Client: The target is the putative nuclease ybcO from Enterobacteria phage 82.

Its sequence: MADLRKAARGRECQVRIPGVCNGNPETSVLAHIRLTGLCGTGTKPPDLIATIACSACHDEIDRRTHFVDAGYAKECALEGMARTQVIWLKEGVIKA

The starting antibody Fv: VH: QVQLVESGGGVVQPGRSLRLSCAASGFTFSSYDMHWVRQAPGKGLEWVAVIWFGFGEKYSVDSVKGRFTISRDNSKNTLFLQMNSLRAEDTAVYYCAKVFREGGRQYAMDVWGQGTTVTVSS VL: QSVLTQPPSVSAAPGQKVTISCSGSSSKDLYLYFSWYQQLPGTAPKLLIYDNNKRASGIPDRFSGSKSGTSTTLGITGLQTGDEADYYCGTIYPRKHSYVFGGGTKLTVL

The two are predicted to dock like this:
């Protein structure tokens, strides 16, 4: 089983919020996405519901910073997740 | 110490092309987003185009899409604006500008060149 | 329809205070941290204020910025004749991956 958290390290940010993204792959982590109504049962957050994100975009999508509208930040996070999952599929880290 | 110098402006007829250059020094050019901003005579500032550092994503104002192309050569610390199918309304002073950056959080154009003048007239 | 709206002009006497407003069209559309630029006659623009209220290097403290919602304000105290210039607010429009300026405000010091 692939370790998605390790696989995310050193990769380009997939969230890329204008004015926020620092573009430094050394800061990238697997950032989990919190979706109301999907993860409210106290279960572990799935690593598939996550995006490769630089430290600045990670702070923004987790709302530790507020440079852009919260709805827009969530859209960027979801797009980042989609791009991240395409990367995992192309590299055989996951299979559909 | 940080410096931007534009060149390549001139007088041209409508429908012709020009290529603007912006020579950068005093900072790590490849680490910054770069912008072109123009100002028609007696008018305000109009943002024209940006090129992101690293990935090279490019965006421009709707009025120039398909006609103007921003590009950069990081090995030569030079920003470009290729301007095709020029129109009279493109007459302006063209500035290049560097984004002030701190942890990717702030976006202000902290350094501007002196500008290069483009005049499009019959 | 401007994304950022500024008054076309303001005026005041030397030594007085002025404010210049900049109204954004929607908080959903705009980067929430604004900048202000000064353009003296015949010169390139110069950064005055970034992140709503932080002065750029070398800018005296009589220049200040503030924000309320999508509206931002440049304040200038102790007006000098050398402050006669055009002033522009600016920010990112994230969904368009673009930058936007207000229409500019001409300050006259009488």
């Amino acid at each position: 089983m692939a370790d998605l958290r390790k696989a995310a390290r050193g990769r380009e940010c997939q969230v890329r919020i204008p004015g926020v993204c620092n573009g430094n792959p050394e800061t990238s982590v697997l950032a989990h996405i919190r979706l109301t109504g999907l993860c409210g049962t106290g279960t572990k957050p799935p690593d598939l519901i996550a995006t490769i994100a630089c430290s600045a975009c990670h702070d923004e999508i987790d709302r530790r910073t507020h440079f852009v509208d919260a709805g827009y930040a969530k859209e960027c996070a979801l797009e980042g997740m989609a791009r991240t999952q395409v990367i995992w599929l192309k590299e055989g880290v996951i299979k559909a | 110490q940080v410096q931007l110098v534009e060149s390549g402006g001139g007088v041209v007829q409508p429908g012709r092309s020009l290529r603007l250059s912006c020579a950068a020094s005093g900072f790590t050019f490849s680490s910054y987003d770069m912008h072109w901003v123009r100002q028609a005579p007696g008018k305000g500032l109009e943002w024209v185009a940006v090129i992101w550092f690293g990935f090279g994503e490019k965006y421009s104002v709707d009025s120039v899409k398909g006609r103007f192309t921003i590009s950069r050569d990081n090995s030569k610390n030079t920003l470009f604006l290729q301007m095709n199918s020029l129109r009279a309304e493109d007459t302006a002073v063209y500035y290049c500008a560097k984004v002030f950056r701190e942890g990717g959080r702030q976006y202000a154009m902290d350094v501007w060149g002196q500008g290069t003048t483009v005049t499009v007239s019959s | 329809q401007s994304v950022l709206t500024q008054p076309p002009s303001v005026s005041a006497a030397p030594g007085q205070k002025v404010t210049i407003s900049c109204s954004g069209s929607s908080s959903k559309d705009l980067y929430l941290y604004f900048s202000w630029y000064q353009q003296l006659p015949g010169t390139a623009p110069k950064l005055l204020i970034y992140d709503n209220n932080k002065r750029a290097s070398g800018i005296p403290d009589r220049f200040s910025g503030s924000k309320s919602g999508t509206s931002t304000t440049l304040g200038i105290t102790g007006l000098q004749t050398g402050d006669e210039a055009d002033y522009y607010c600016g920010t990112i429009y994230p969904r368009k991956h673009s930058y936007v300026f207000g229409g500019g405000t001409k300050l006259t010091v009488l």

Consultant: Every structure and binding outcome here is a computational prediction, not a measurement.

Client: Numbering is sequential along each chain, with H: and L: marking the binder's heavy and light chains. The first design is H:Trp52Tyr + H:Phe55Gly, in CDR-H2. The tryptophan rests on target Pro18, the phenylalanine on target Glu12 and Arg16. Would predicted binding differ?

Consultant: Yes, it is predicted to be far weaker, so the starting design remains the parent. The tyrosine only grazes target Pro18, the glycine has no stable contact, and the salt bridge from H:Glu57 to target Arg16 disappears. Losing aromatic surface probably hurts, though either replacement could be responsible.

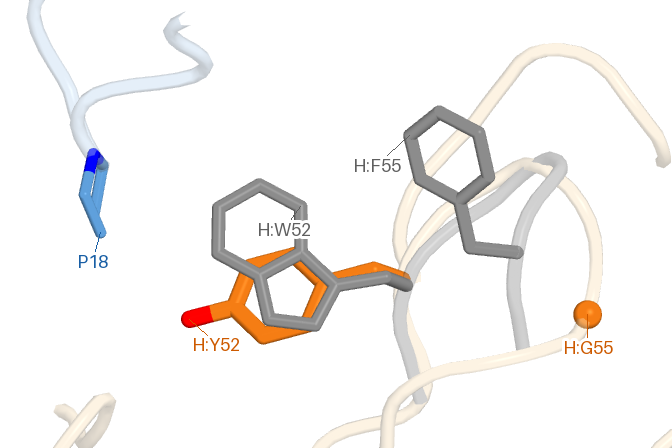
H:Trp52Tyr + H:Phe55Gly near target Pro18, with the parent overlaid on the new pose, old side chains gray, new ones orange and target residues blue. Throughout, dashed lines are the polar contacts of just the one model drawn; the text goes by what most predictions agree on, which may be fewer bonds.

Client: Determine whether predicted binding rises after H:Trp52Phe + H:Phe53Ser + H:Arg101Tyr. The old residues respectively touch target Pro18, touch target Gly23 and hydrogen-bond to the backbone of target Asn22.

Consultant: No, predicted binding falls steeply. The binder cannot be placed reliably, so there are no contacts to explain the loss or single out a replacement.

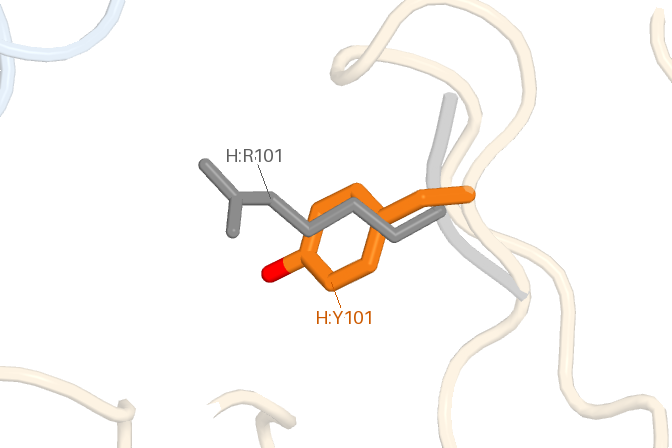
H:Arg101Tyr, with the parent overlaid on the new pose.

Client: In CDR-L1, L:Leu32 lies against target Phe67, and their backbones share a hydrogen bond. Is L:Leu32His predicted to bind more strongly?

Consultant: No, the prediction is comparable, and the parent stays. The histidine finds no lasting contact, and the binder shifts: H:Trp52 leaves target Pro18 while H:Asp33 gains a salt bridge to target Arg16. Gains and losses may cancel.

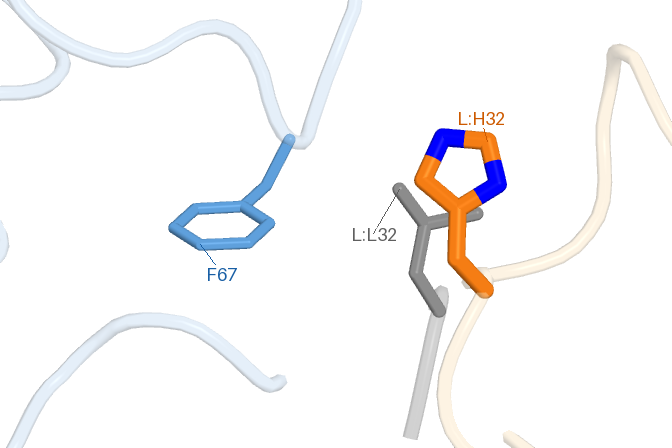
L:Leu32His and target Phe67, with the parent superimposed on the new pose.

Client: Would L:Pro94Val, in CDR-L3, change predicted binding? The proline contacts target Val68 and Tyr72, and its backbone hydrogen-bonds to that tyrosine.

Consultant: Yes, binding is predicted to strengthen, and this becomes the parent. Valine keeps both interactions with target Tyr72 but gives up target Val68, while H:Phe53 gains contact with target Asn22. Removing proline's ring may let the loop settle better while staying hydrophobic.

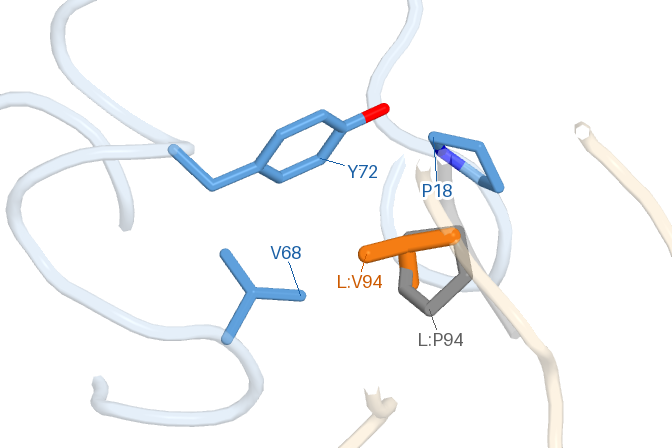
L:Pro94Val with target Pro18, Val68 and Tyr72.

Client: In CDR-H3, H:Arg105 leans on target Phe67. Does modelled binding rise after H:Arg105Phe?

Consultant: No, modelled binding drops sharply, and no trustworthy arrangement of the complex emerges. Perhaps a rigid ring cannot fit where the flexible, polar arginine does, but there are no contacts to confirm that.

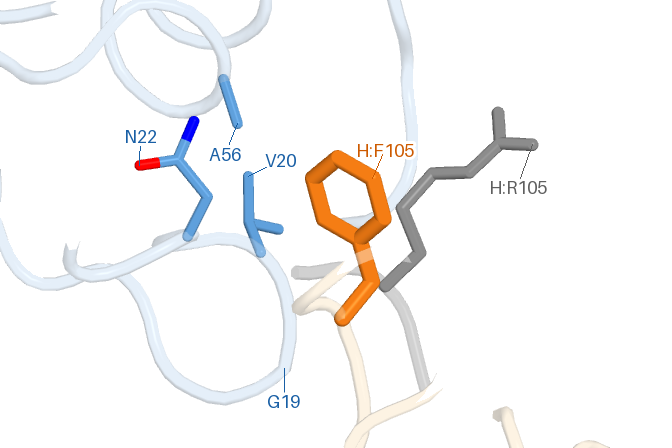
H:Arg105Phe with target Gly19, Val20, Asn22 and Ala56, the parent overlaid on the new pose.

Client: Is H:Phe55Asn + H:Tyr107Leu predicted to bind more strongly? The phenylalanine covers target Glu12 and Arg16, and the CDR-H3 tyrosine sits against target Gly19.

Consultant: No, it is predicted to bind slightly more weakly. Asparagine only brushes the same partners, and leucine has no consistent contact. New packing elsewhere, including H:Arg105 on target Gly19 and L:Val94 on target Pro18, may cushion the loss of both rings.

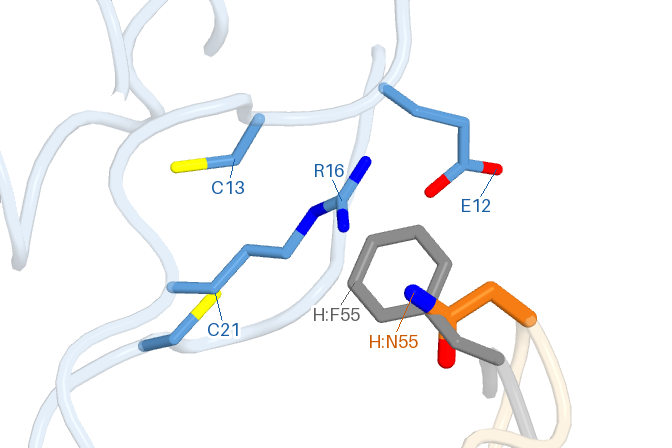
H:Phe55Asn with target Glu12, Cys13, Arg16 and Cys21.

Client: Would H:Trp52Gly + L:Ser27Tyr + L:Tyr31Val alter predicted binding? The tryptophan meets target Pro18, and the serine skims target Asp69. L:Tyr31 lies against target Gly19 and Phe67 and hydrogen-bonds to that glycine's backbone.

Consultant: Yes, predicted binding is much weaker. The binder shifts, neither H:Gly52 nor L:Tyr27 holds a contact, and L:Val31 hardly reaches the target. Valine lacks tyrosine's length and hydroxyl, and glycine has no side chain, so the two lost aromatics are plausible causes, although neither is isolated.

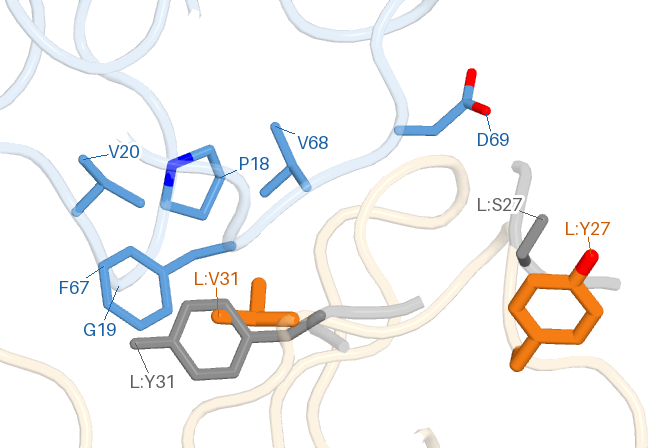
L:Ser27Tyr + L:Tyr31Val with target Pro18, Gly19, Phe67, Val68 and Asp69.

Client: Take H:Gly104Asn + L:Leu32Ile + L:Ile92Leu. The glycine grazes target Gly19 and Val20, the leucine contacts target Phe67 and Val68, and the isoleucine presses on target Pro18. Determine whether computed binding rises.

Consultant: No, computed binding falls a long way. L:Ile32 keeps its hold on target Phe67, but H:Asn104 makes no stable contact and L:Leu92 only skims target Pro18 and Gly19. L:Tyr31 also loses its hydrogen bond to target Gly19. Together, the replacements seem to disturb the fit around this target loop.

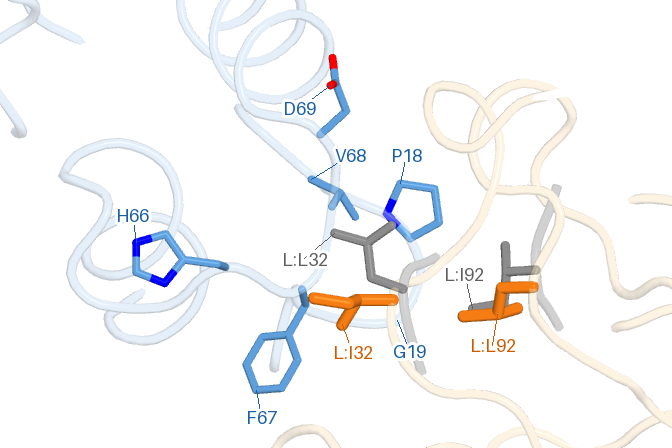
L:Leu32Ile + L:Ile92Leu with target Pro18, Gly19, Phe67 and Val68.

Client: Is H:Gly54Tyr + L:Leu32His predicted to bind more strongly? The CDR-H2 glycine has no regular partner, while the leucine touches target Phe67 and Val68 and shares a backbone hydrogen bond with the former.

Consultant: Yes, predicted binding is slightly stronger, making this the parent. The tyrosine reaches target Cys21 and Gly23. The histidine keeps leucine's contacts and adds a hydrogen bond to the backbone of target His66. Either could help, though the histidine alone makes no clear difference in the starting design.

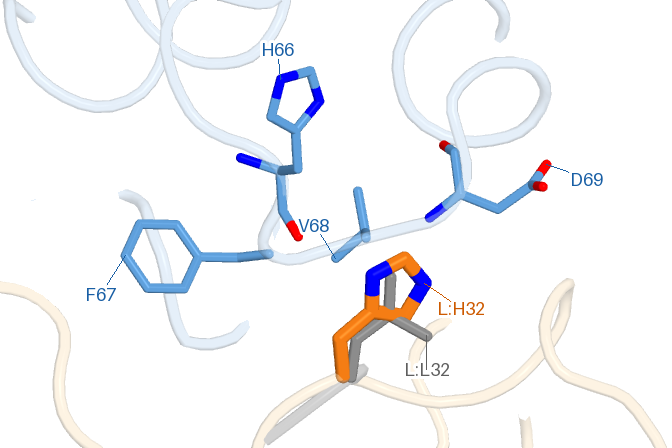
L:Leu32His with target His66, Phe67, Val68 and Asp69.

Client: H:Tyr54Ser + H:Arg105Ser + L:His32Val replaces both of those new residues, plus the arginine now touching target Ala56 and Phe67. Would predicted binding differ?

Consultant: No, it is predicted to be essentially unchanged, so the parent stays. Both serines make only glancing contact. Valine loses the bond to target His66 but retains the packing and backbone bond with target Phe67. The lost contacts may matter little, or new packing of H:Glu57 on target Arg16 may compensate.

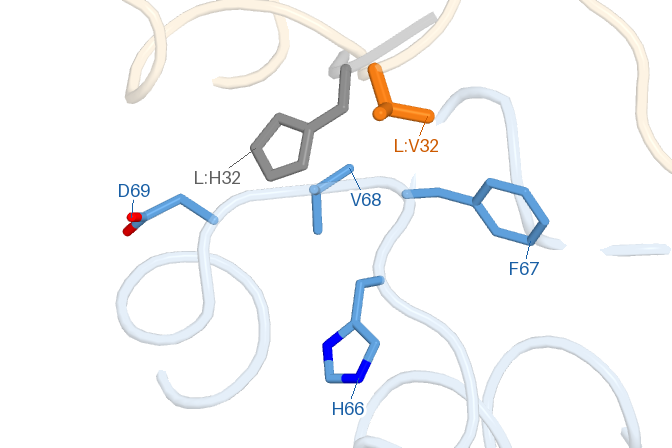
L:His32Val with target His66, Phe67, Val68 and Asp69.

Client: Does expected binding rise after H:Tyr54Leu + H:Arg105Val + L:Ile92Met? The tyrosine contacts target Cys21 and Gly23, the arginine target Ala56 and Phe67, and the isoleucine target Pro18.

Consultant: No, expected binding falls greatly, and the placement is too uncertain to interpret. Replacing L:Ile92 and putting a hydrophobic residue in place of H:Arg105 each echo an earlier large loss, but this design cannot separate the causes.

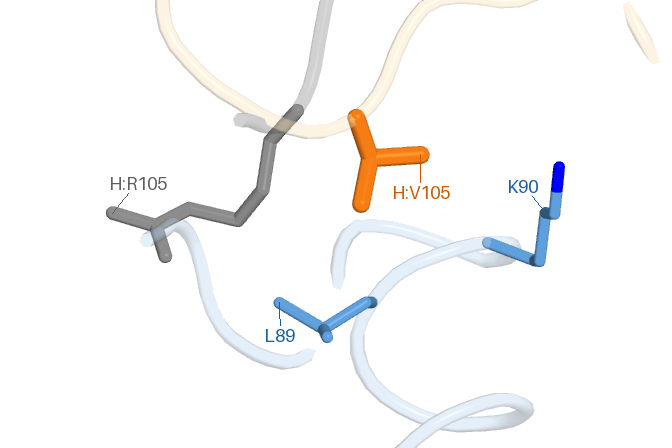
H:Arg105Val with target Leu89 and Lys90, the parent overlaid on the new pose.

Client: Is H:Phe55Gly + H:Tyr107Val + L:Phe34Tyr predicted to bind more strongly? H:Phe55 lies across target Glu12, Cys13 and Arg16, H:Tyr107 meets target Gly19, and L:Phe34 has no persistent target contact.

Consultant: Yes, it is predicted to bind slightly more strongly and becomes the parent. The glycine just brushes target Glu12, the other two new residues hold no contact, and H:Arg105 gains target Gly19. These contacts do not readily explain the gain. Still, tolerating H:Phe55Gly here casts suspicion on H:Trp52Tyr in the first design.

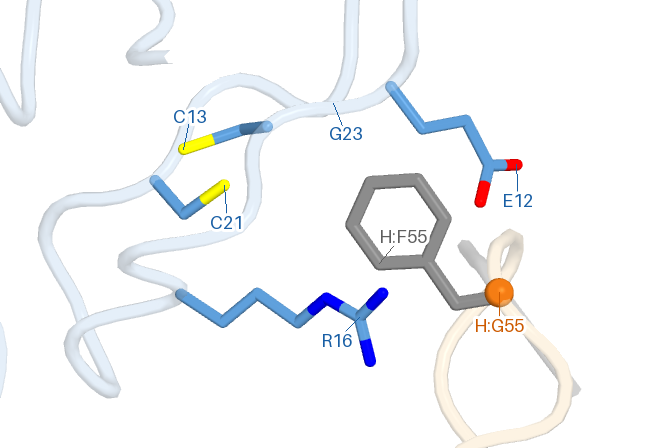
H:Phe55Gly with target Glu12, Cys13, Arg16, Cys21 and Gly23.

Client: Would H:Ser31Asp + H:Trp52Tyr + L:Ala56Leu change modelled binding? Of the old residues, only the tryptophan consistently touches the target, at Arg16 and Pro18.

Consultant: Yes, modelled binding weakens. The tyrosine again scarcely reaches target Pro18, and the other two still lack stable contacts. Tryptophan's broader ring system probably covers the proline better, though the accompanying replacements could contribute.

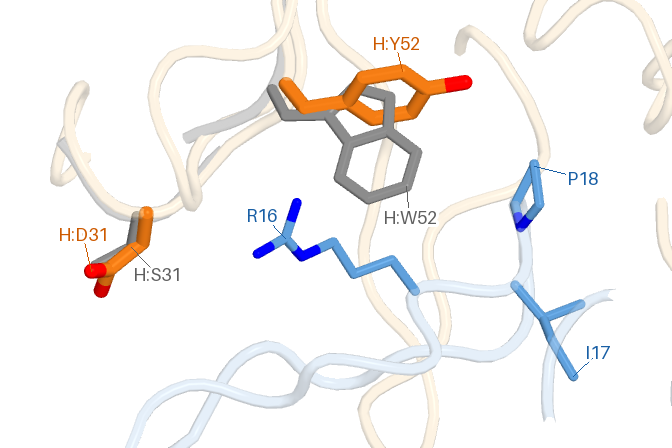
H:Ser31Asp + H:Trp52Tyr with target Arg16, Ile17 and Pro18.

Client: In CDR-L3, L:Arg95 forms a salt bridge with target Glu75. Determine whether predicted binding rises after L:Arg95Glu.

Consultant: No, predicted binding falls sharply. The new glutamate sits close to target Glu75, so attraction likely turns into repulsion. Here the loss belongs to a single replacement.

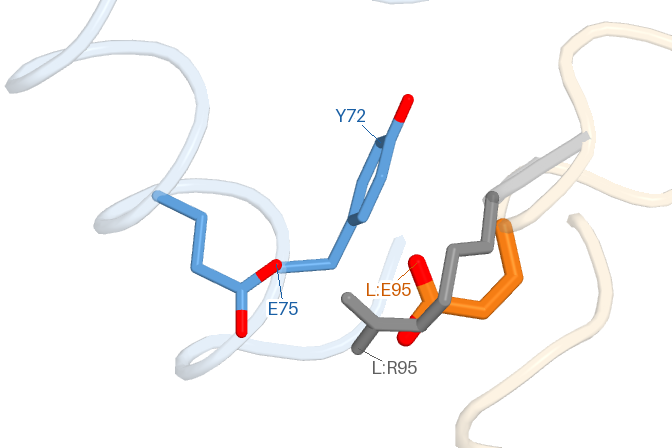
L:Arg95Glu with target Tyr72 and Glu75.

Client: Is H:Trp52Ser + L:Arg95Tyr predicted to bind more strongly? In the parent, the tryptophan covers target Arg16 and Pro18, and the arginine pairs with target Glu75.

Consultant: No, it is predicted to bind far more weakly. Serine loses the packing, and tyrosine only grazes target Tyr72, with no salt bridge. H:Glu57 also ends up near the like-charged target Glu12. The design probably removes an anchor from each chain.

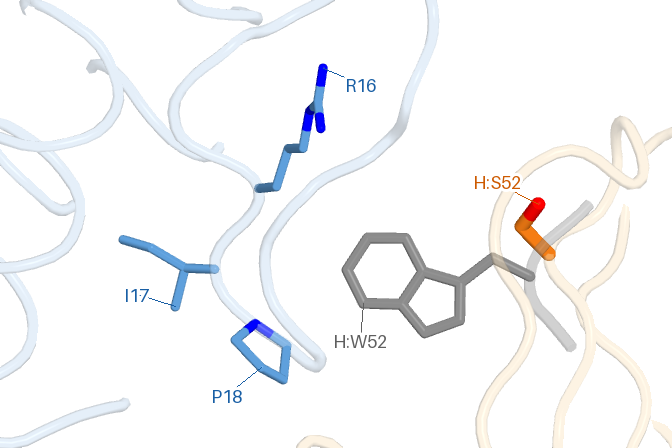
H:Trp52Ser with target Arg16, Ile17 and Pro18.

Client: Which design comes out best overall?

Consultant: The one carrying H:Gly54Tyr + H:Phe55Gly + H:Tyr107Val + L:Leu32His + L:Phe34Tyr + L:Pro94Val. It is predicted to bind far better than the start, with a confidently modelled interface.

Its sequence: VH: QVQLVESGGGVVQPGRSLRLSCAASGFTFSSYDMHWVRQAPGKGLEWVAVIWFYGGEKYSVDSVKGRFTISRDNSKNTLFLQMNSLRAEDTAVYYCAKVFREGGRQVAMDVWGQGTTVTVSS VL: QSVLTQPPSVSAAPGQKVTISCSGSSSKDLYHYYSWYQQLPGTAPKLLIYDNNKRASGIPDRFSGSKSGTSTTLGITGLQTGDEADYYCGTIYVRKHSYVFGGGTKLTVL

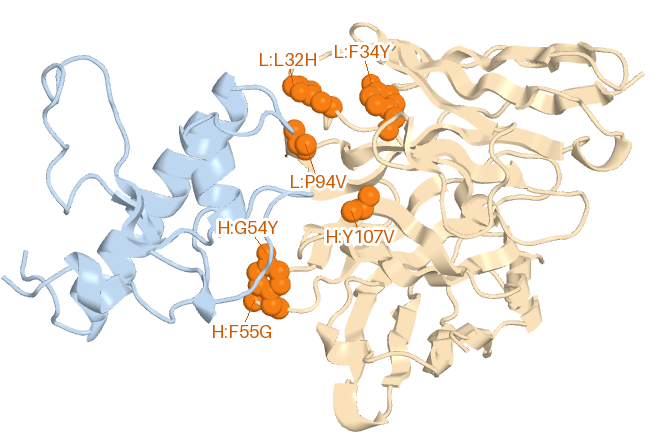
The whole final complex, with the target pale blue, the binder pale orange and side chains that differ from the start as orange spheres.

Client: What does this target want from a binder?

Consultant: The predictions favor close packing on two target loops, supported by complementary charges. Around target Pro18, they favor the broad aromatic H:Trp52, the branched L:Ile92 and the ring of L:His97. L:Tyr31 spans both loops, hydrogen-bonding to target Gly19 and joining L:His32 and L:Tyr33 on target Phe67. The backbone bond from L:His32 survives with several side chains.

On the target's helix, they favor valine over proline at L:94, against target Tyr72, and positive L:Arg95 opposite target Glu75. Elsewhere, negative H:Glu57 pairs with target Arg16, though it is never replaced directly.

They disfavor a negative charge at L:95 and phenylalanine at H:105, where arginine fits and serine is tolerated in combination. Judging only from combined replacements, they also disfavor shrinking H:Trp52 or L:Tyr31 and reshaping L:Ile92, while H:54, H:55 and H:107 leave more room for variation.